# Side-chain swaps in an antibody against a DUF2283 protein

The binder covers a patch of strands and loops on a DUF2283 domain-containing protein from Pseudomonadota, where hydrophobic and aromatic side chains sit among acidic ones. Every structure and outcome here is computed, and none is measured.

Target sequence: MKTTYYPEDDILEIHLNDKPVAREVSYGWNLNVSYAADGGIREIVILEARESGLYPIATATERQAA

Starting antibody Fv: VH: QVQLQESGPGLVKPSETLSLTCAVSGHSSSNTKLLGWIRQPPGRGLEWIGSILRGRSSYTNPSLKSRATISVDTSKNQFSLKLNSVTAADTAVYYCARLSLGKKSLAYWGQGTLVTVSS VL: DIQLTQSPSFLSASVGDRVTIICRASQGKNIPLAWYQQKPGKAPKLLIYADTNLQSGVPSRFSGSGSGTEFTLTISSLQPEDFATYYCQQHLLLVTTFGQGTKVEIK

This is the structural model for those sequences.
Amino acid sequence: MKTTYYPEDDILEIHLNDKPVAREVSYGWNLNVSYAADGGIREIVILEARESGLYPIATATERQAA
Amino acid sequence: QVQLQESGPGLVKPSETLSLTCAVSGHSSSNTKLLGWIRQPPGRGLEWIGSILRGRSSYTNPSLKSRATISVDTSKNQFSLKLNSVTAADTAVYYCARLSLGKKSLAYWGQGTLVTVSS
Amino acid sequence: DIQLTQSPSFLSASVGDRVTIICRASQGKNIPLAWYQQKPGKAPKLLIYADTNLQSGVPSRFSGSGSGTEFTLTISSLQPEDFATYYCQQHLLLVTTFGQGTKVEIK
């Protein structure tokens, strides 16, 4: 999985694999998901990523109780 | 000042491939790559053909998707349309256009080029 | 996908008339809607973006309203240069849909 941010256009791309694209689905003005033939997600594209608070991505791992 | 200019043959024979190029010029034109092709048959409405983002993610109108291919050559700052197996129904003015991300709309249009499909 | 239906398809009006054009969307999502004017032999020109915002250089007699599935373009006092065809349009990230157009003709 590779995440690329394009600051000039405020675009975030999340690339999961290089399988051929079988289907493109735009879920809104700023969100597109491409799917492979097996139904798995291939790539996610987000416009206005920083403006919408979706970039930068913060990650956390839930800590197991000691 | 973003400028778009369509070019290609004005006459195409039936069953052949319609091939058009859109030259994109002006400041920062190569970095904003949400581009589209739109056509308008004479006396008819606007029909979206397809769009491409950054030369990678593309989608074409389902009514045309078996025949339409859209591509970008970033080294030449060119945006292309190929439409296979044309008929007289493909006679139209063809426009290239670019999305303004801030306005969420097609703010920049080429002047359009008429393509006639005739023997 | 999105379908946009404009009404009316044709409209006859006189200079000075108030003109209203309706665009109905098949989906109630929060999808921005734009309006374009097109004169014969010319490319479409953006009038209204993101439902209600007036494009720079467009006269204030043009206004957009509505949300959800119904949107309206209003020309408060029709001028001779406003006789044209008007299109609504919605843009998902990779998908664009236009209404069928409304031709405004001189009465």
């Amino acid at each position: 999985m590779k995440t690329t941010y394009y600051p000039e256009d405020d675009i975030l791309e999340i690339h999961l694999n290089d399988k051929p694209v079988a289907r493109e689905v735009s879920y809104g003005w700023n969100l597109n998901v491409s799917y492979a033939a097996d139904g798995g997600i291939r790539e996610i594209v987000i416009l206005e990523a920083r403006e919408s608070g979706l970039y930068p991505i913060a990650t956390a791992t839930e800590r197991q109780a000691a | 000042q973003v400028q778009l200019q369509e070019s290609g043959p004005g006459l195409v024979k039936p069953s052949e491939t319609l091939s058009l190029t859109c030259a994109v010029s002006g400041h920062s034109s190569s970095n904003t790559k949400l581009l589209g092709w739109i056509r308008q048959p004479p006396g008819r409405g606007l029909e979206w053909i397809g769009s491409i983002l950054r030369g990678r993610s593309s989608y074409t109108n389902p009514s045309l998707k078996s025949r339409a291919t859209i591509s970008v050559d970033t080294s030449k700052n060119q945006f292309s349309l190929k439409l296979n197996s044309v008929t007289a129904a493909d006679t139209a003015v063809y426009y290239c256009a670019r999305l303004s991300l801030g306005k969420k709309s097609l703010a920049y249009w080429g002047q359009g080029t008429l393509v006639t499909v005739s023997s | 996908d999105i379908q946009l239906t404009q009404s009316p398809s044709f409209l006859s009006a006189s200079v000075g008339d108030r003109v209203t054009i309706i665009c109905r969307a098949s989906q109630g999502k929060n999808i921005p809607l734009a309006w374009y004017q097109q004169k014969p032999g010319k490319a479409p020109k953006l009038l209204i973006y993101a439902d209600t915002n007036l494009q720079s250089g467009v006269p204030s007699r043009f206004s957009g309203s509505g949300s959800g599935t119904e949107f309206t373009l209003t020309i408060s006092s029709l001028q001779p240069e406003d006789f044209a065809t008007y299109y609504c349009q919605q843009h998902l990230l990779l998908v664009t849909t236009f209404g069928q157009g409304t031709k405004v003709e001189i009465k």

Residues are numbered sequentially along each chain, not by an antibody scheme. Each mutant is compared with its parent, the best design so far.

## Light-chain P32->I

Problem: What's the likely effect of light-chain P32->I?

Solution: Likely a loss in binding. This CDR-L1 proline rests against target W29, while the mutant has no reliable pose. Isoleucine is also nonpolar, so proline's compact ring or backbone rigidity may be what matters.

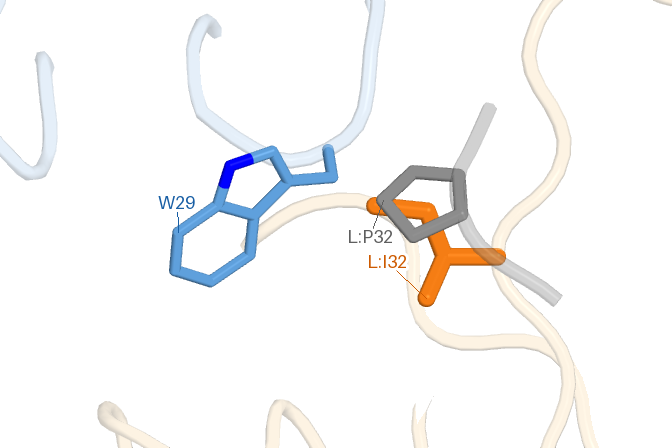
Light-chain P32->I beside target W29, with the old side chain gray, the new one orange and target residues blue. Throughout, dashed lines are the polar contacts of just the one model drawn; the description keeps to bonds found in a majority of the models.

## Light-chain L92->I

Problem: Assume light-chain L92->I is introduced. Is binding predicted to drop?

Solution: Yes, it is predicted to drop. The CDR-L3 leucine lies against target S26 and G28, and the mutant cannot be placed with confidence. Isoleucine is the same size, which suggests that shape counts here.

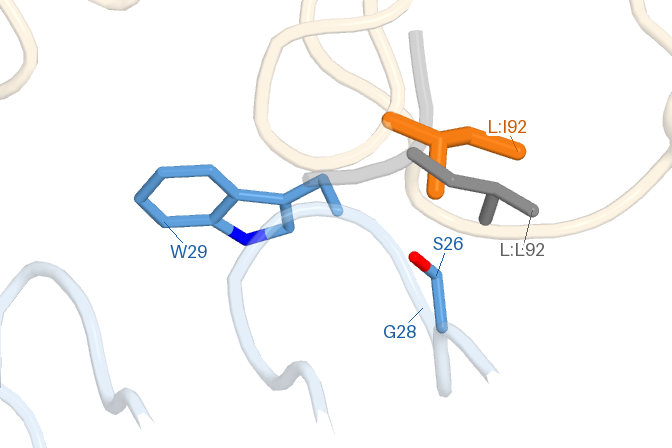
Light-chain L92->I with target S26, G28 and W29.

## Heavy-chain K104->L

Problem: Does heavy-chain K104->L make a better or a worse predicted binder?

Solution: A much worse one. In CDR-H3, lysine both leans on target W29 and forms a salt bridge with target E48. Leucine cannot supply the charge, which may explain why no convincing pose emerges.

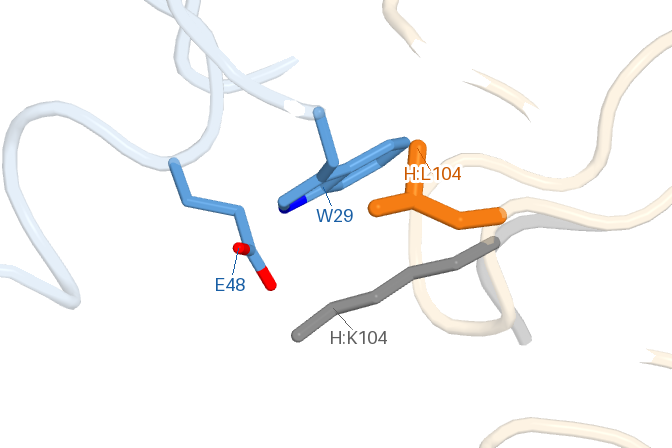
Heavy-chain K104->L, overlaid on the parent's pose, with target W29 and E48.

## Heavy-chain L101->R

Problem: Does the heavy-chain L101->R mutant retain less predicted affinity than the parent?

Solution: Yes, it retains less. This CDR-H3 leucine contacts target D9 and W29, whereas the mutant's placement is uncertain. Despite the acidic neighbors, a long, charged side chain seems to suit the spot less than a hydrophobic one.

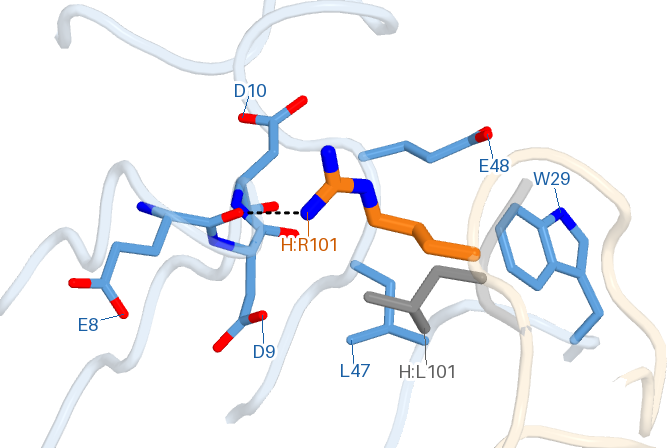
Heavy-chain L101->R with target D9, W29, L47 and E48.

## Light-chain L92->V

Problem: Is light-chain L92->V a predicted improvement over the parent?

Solution: No, it's a step backward, with no dependable pose. Valine, like isoleucine, branches next to the backbone and may not reproduce leucine's fit against target S26 and G28.

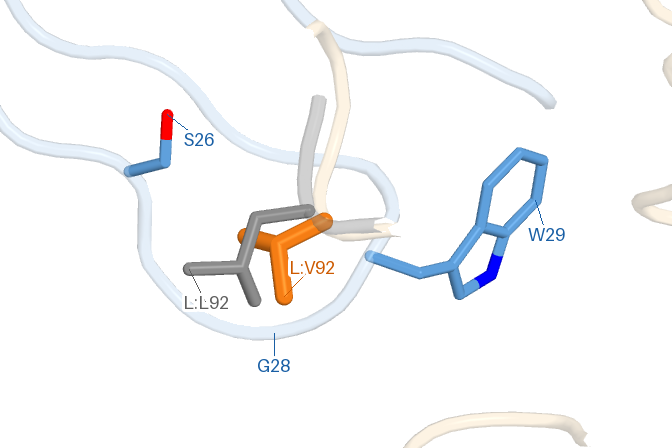
Light-chain L92->V with target S26, G28 and W29.

## Heavy-chain L34->G

Problem: What is the predicted binding consequence of heavy-chain L34->G?

Solution: Decline. This CDR-H1 leucine has no persistent target contact, so contacts do not explain the result or the mutant's uncertain pose. It may support the binding loops from within.

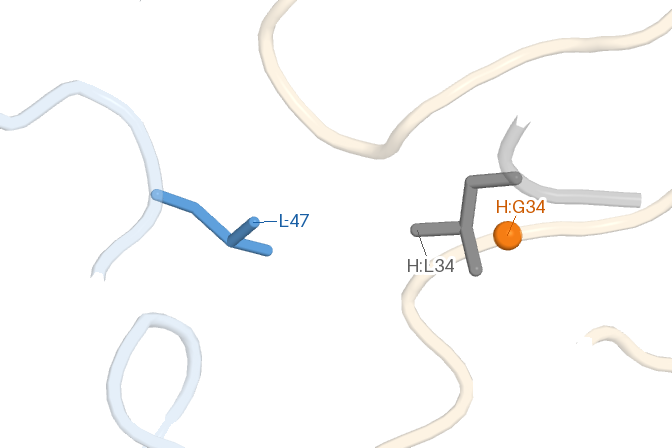
Heavy-chain L34->G near target L47.

## Heavy-chain L34->F + light-chain P32->D + light-chain L93->Y

Problem: What's the likely effect of these swaps together?

Solution: Likely a loss in binding, and the pose is unresolved. In the parent, light-chain L93 in CDR-L3 makes backbone hydrogen bonds with target G28 and W29 and nestles among target N30, L31, N32, V45 and L47. Tyrosine may crowd that site, while aspartate replaces the proline on target W29 with a charge. Heavy-chain L34 has no steady contact to lose. No single swap can be blamed.

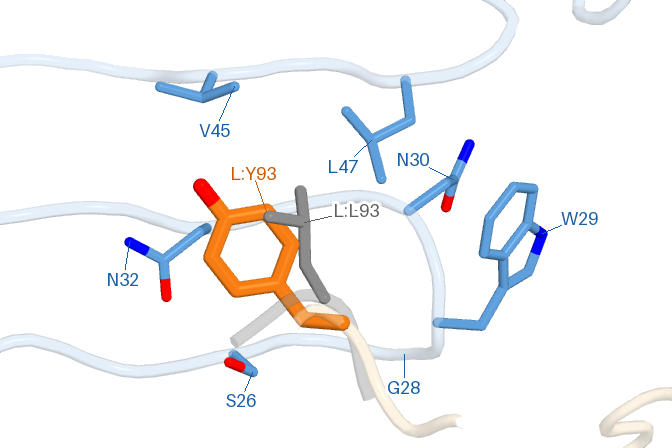
Light-chain L93->Y with target G28, W29, N32, V45 and L47.

## Heavy-chain R54->L

Problem: Assume heavy-chain R54->L is introduced. Is binding predicted to drop?

Solution: No, it's predicted to rise. The CDR-H2 arginine rests on target Y6 without a salt bridge. Leucine keeps that contact and adds target V45, plausibly a better match for this nonpolar patch.

Elsewhere, heavy-chain S28 and S30 gain hydrogen bonds to target E8 and D9 respectively, and heavy-chain K33 meets target Y6. Heavy-chain T32 loses its bond to target D9, and heavy-chain L99 and L101 leave target W29. This mutant becomes the parent.

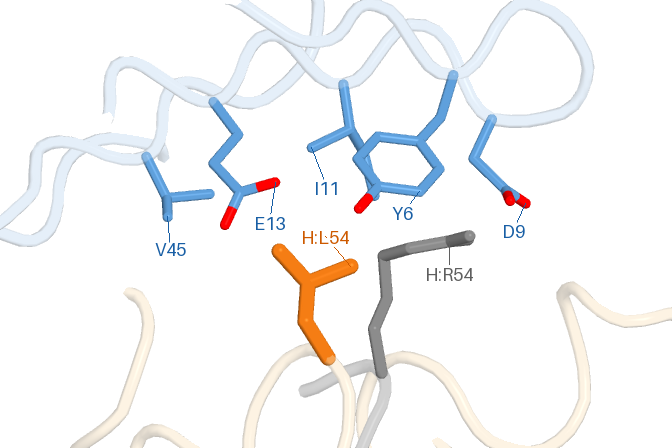
Heavy-chain R54->L with target Y6, I11 and V45.

## Heavy-chain L101->I

Problem: Does heavy-chain L101->I make a better or a worse predicted binder?

Solution: A better one. In the current parent, leucine touches target D9, I11 and L47. Isoleucine trades D9 for W29, so its shape appears to give it a more fully hydrophobic setting. The swap is carried forward.

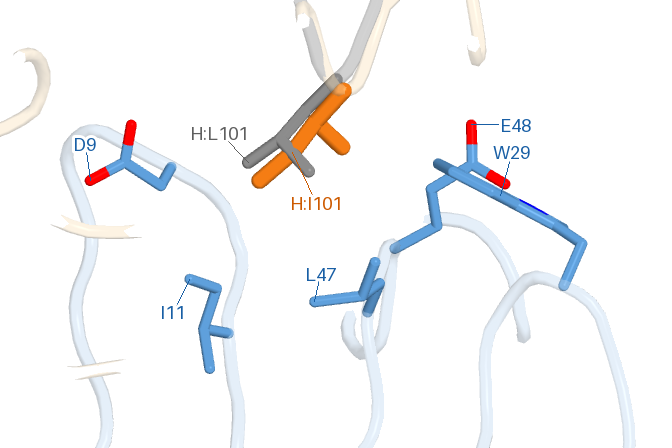
Heavy-chain L101->I with target D9, I11, W29 and L47.

## Heavy-chain T32->R + heavy-chain S57->Y + light-chain H91->Q

Problem: Does this mutant retain less predicted affinity than the parent?

Solution: No, it holds more. Heavy-chain T32 in CDR-H1 has no lasting contact, whereas arginine reaches target Y6 and forms a salt bridge with target E8. Heavy-chain S57 in CDR-H2 only grazes target E24, S34 and E43. Tyrosine hydrogen-bonds to target E13 and E43 and lies against both, as well as V45. Light-chain Q91 in CDR-L3 settles on target W29, which histidine only brushes.

Heavy-chain S28 and S30 lose bonds to target E8, and heavy-chain K33 leaves target Y6. The longer heavy-chain residues plausibly bridge gaps to the target's acids, but no swap is tested alone. All three are kept.

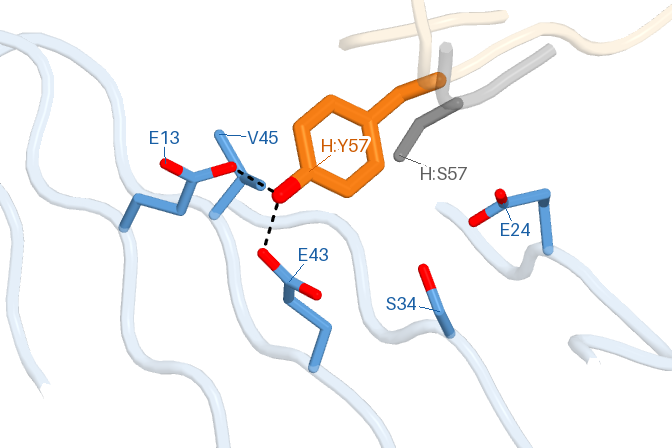
Heavy-chain S57->Y with target E13, E43 and V45.

## Heavy-chain R32->G + heavy-chain K33->G + light-chain V95->T

Problem: Is this mutant a predicted improvement over the parent?

Solution: No, it's a large step backward. Heavy-chain R32 contacts target Y6 and pairs with target E8, while heavy-chain K33 forms salt bridges with target E8 and D9. Neither glycine holds a contact. Light-chain position 95 skims target S26 either way. The lost charge pairs are the likeliest cause, though the swaps are not separated.

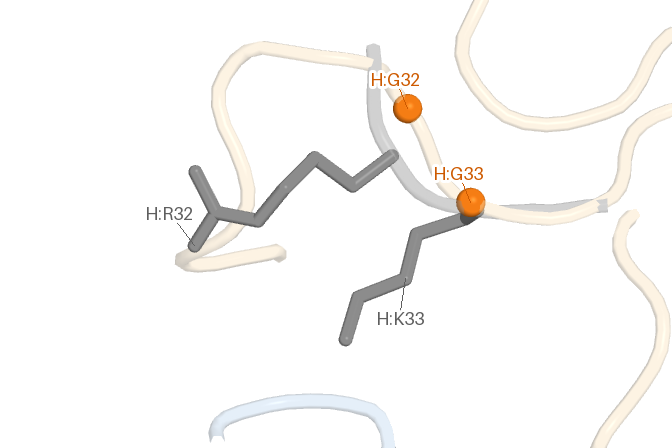
Heavy-chain R32->G + K33->G, with the parent overlaid on the new pose and no target residue close enough to draw.

## Light-chain L93->F

Problem: What is the predicted binding consequence of light-chain L93->F?

Solution: Decline. Phenylalanine keeps the backbone bond to target W29 and the contacts with target N32 and L47, and adds V45. It gives up the G28 bond and the packing on N30 and L31.

Heavy-chain Y59 gains hydrogen bonds to target E24 and N32. However, heavy-chain R32 loses its salt bridge, heavy-chain L99 leaves target W29, and light-chain L94 loses its backbone bond to target S26. The ring may be too bulky for CDR-L3 to sit as closely.

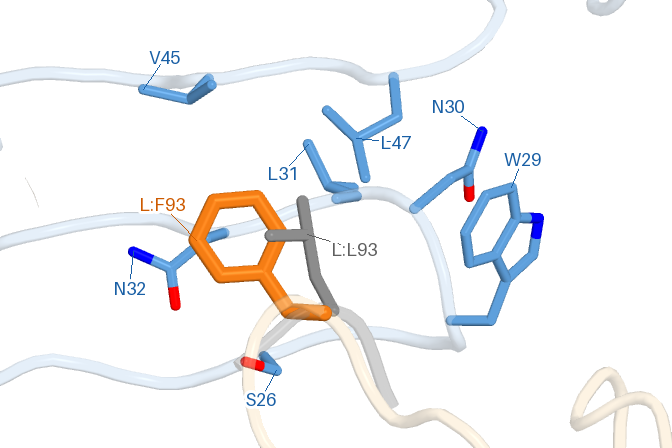
Light-chain L93->F with target W29, N30, L31, N32, V45 and L47.

## Light-chain L92->H

Problem: What's the likely effect of light-chain L92->H?

Solution: Likely a large loss in binding. The parent's leucine lies on target G28, and the mutant finds no trustworthy pose. With isoleucine and valine also faring worse, leucine's particular shape seems best suited to this contact with bare backbone.

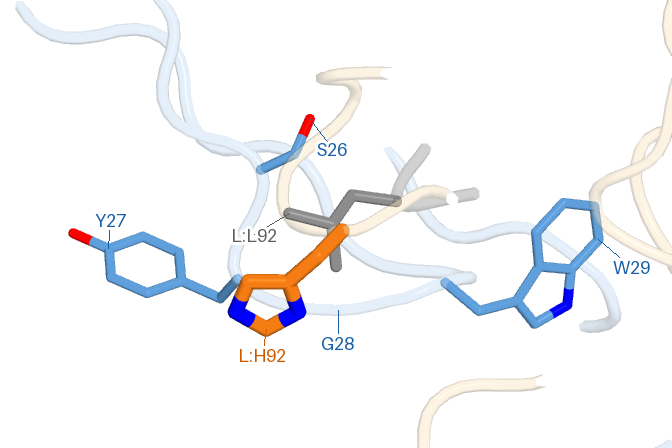
Light-chain L92->H, overlaid on the parent's pose, with target S26, Y27, G28 and W29.

## Light-chain L94->Y

Problem: Assume light-chain L94->Y is introduced. Is binding predicted to drop?

Solution: Yes, it is predicted to drop sharply. This CDR-L3 leucine makes a backbone hydrogen bond to target S26 and rests on target N32. The mutant's pose is unclear, perhaps because the larger ring prevents that close approach.

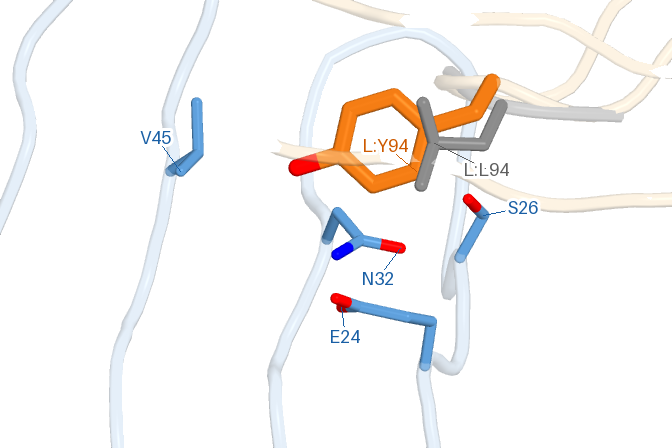
Light-chain L94->Y, overlaid on the parent's pose, with target E24, S26, N32 and V45.

## Light-chain L93->R

Problem: Does light-chain L93->R make a better or a worse predicted binder?

Solution: A far worse one. Arginine only touches target W29, losing both backbone bonds and leucine's contacts with target N30, L31, N32 and L47. The binder shifts, and heavy-chain L53, L54 and R56 meet target L47, V45 and V21 respectively. Heavy-chain L54 leaves target Y6 and I11, and heavy-chain R32 loses its salt bridge. This partly hydrophobic site probably cannot house a long, charged side chain.

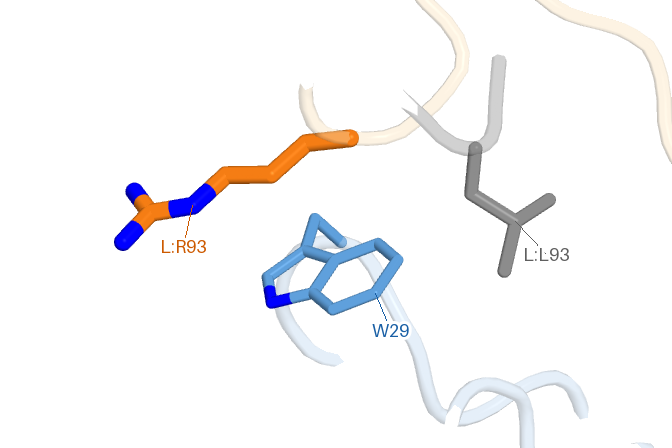
Light-chain L93->R beside target W29, with the parent overlaid on the new pose.

## Heavy-chain S58->Y + heavy-chain I101->G + light-chain L92->I

Problem: Does this mutant retain less predicted affinity than the parent?

Solution: Yes, far less. Heavy-chain G101 gives up isoleucine's packing on target I11, W29 and L47 for a backbone bond to target D9. Light-chain position 92 loses target G28, and heavy-chain position 58 loses its faint touch on target E24.

The pose moves, bringing heavy-chain L34 and L53 onto target I11 while heavy-chain R32 loses target Y6 and E8. Removing the hydrophobic side chain at 101 probably contributes, but light-chain L92->I is also unfavorable alone in the starting design.

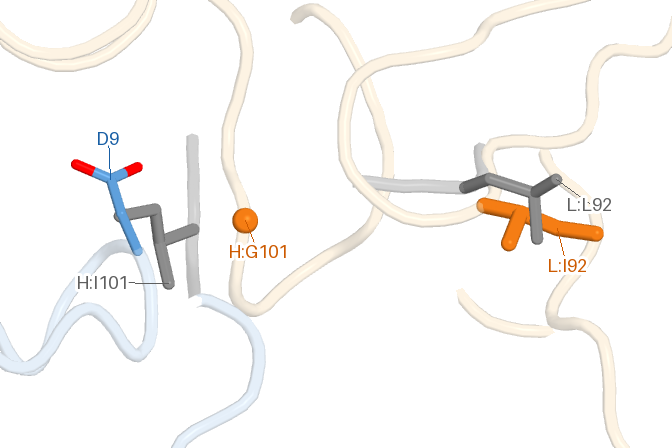
Heavy-chain I101->G + light-chain L92->I near target D9, with the parent overlaid on the new pose.

## Heavy-chain L99->V

Problem: Is heavy-chain L99->V a predicted improvement over the parent?

Solution: No, it's about on par. Both side chains touch target W29 from CDR-H3, and heavy-chain L53 gains a contact with target L47. The position seems to tolerate a smaller hydrophobe. The parent stays.

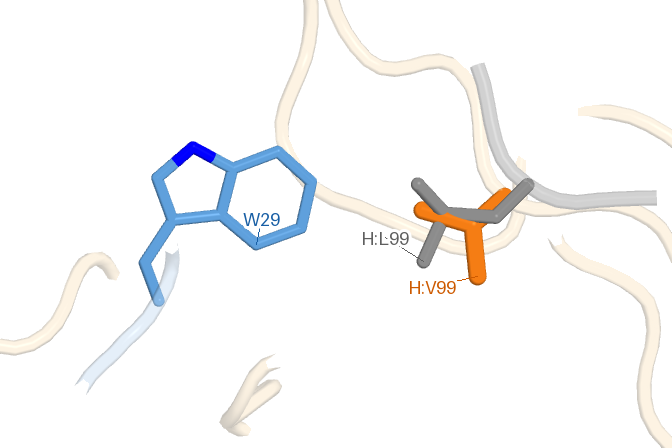
Heavy-chain L99->V beside target W29.

## The best design

The best design carries heavy-chain T32->R + R54->L + S57->Y + L101->I and light-chain H91->Q. It is predicted to bind far better than the start, with moderate confidence in the modelled interface.

Final sequences: VH: QVQLQESGPGLVKPSETLSLTCAVSGHSSSNRKLLGWIRQPPGRGLEWIGSILLGRYSYTNPSLKSRATISVDTSKNQFSLKLNSVTAADTAVYYCARLSIGKKSLAYWGQGTLVTVSS VL: DIQLTQSPSFLSASVGDRVTIICRASQGKNIPLAWYQQKPGKAPKLLIYADTNLQSGVPSRFSGSGSGTEFTLTISSLQPEDFATYYCQQQLLLVTTFGQGTKVEIK

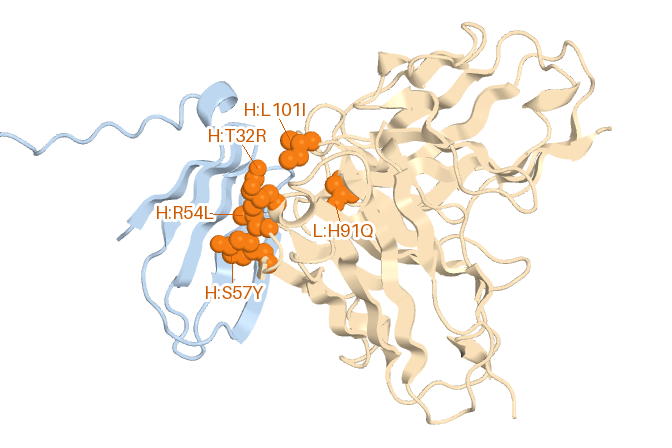
The final complex, with the target pale blue, the binder pale orange and the changed side chains as orange spheres.

## What this target wants

The predictions favor surrounding target W29 with light-chain P32 and Q91 and heavy-chain L99 (or valine), I101 and K104. They also favor leucines at light-chain 92, 93 and 94, where the CDR-L3 backbone bonds to target S26, G28 and W29. Aliphatic side chains at heavy-chain 54 and 101 suit the nonpolar surface around target Y6, I11 and L47.

Target acids are best met with positive charges: heavy-chain R32 and K33 for E8 and D9, R56 for E13, and K104 for E48. Heavy-chain Y57 adds hydrogen bonds to target E13 and E43, though its benefit, like that of R32 and Q91, is seen only in combination.

The predictions disfavor rings at light-chain 92 to 94, isoleucine or valine at light-chain 92, and arginine at light-chain 93 or heavy-chain 101. They also argue against removing the paired charges or replacing light-chain P32 or heavy-chain L34, even though the latter makes no steady target contact.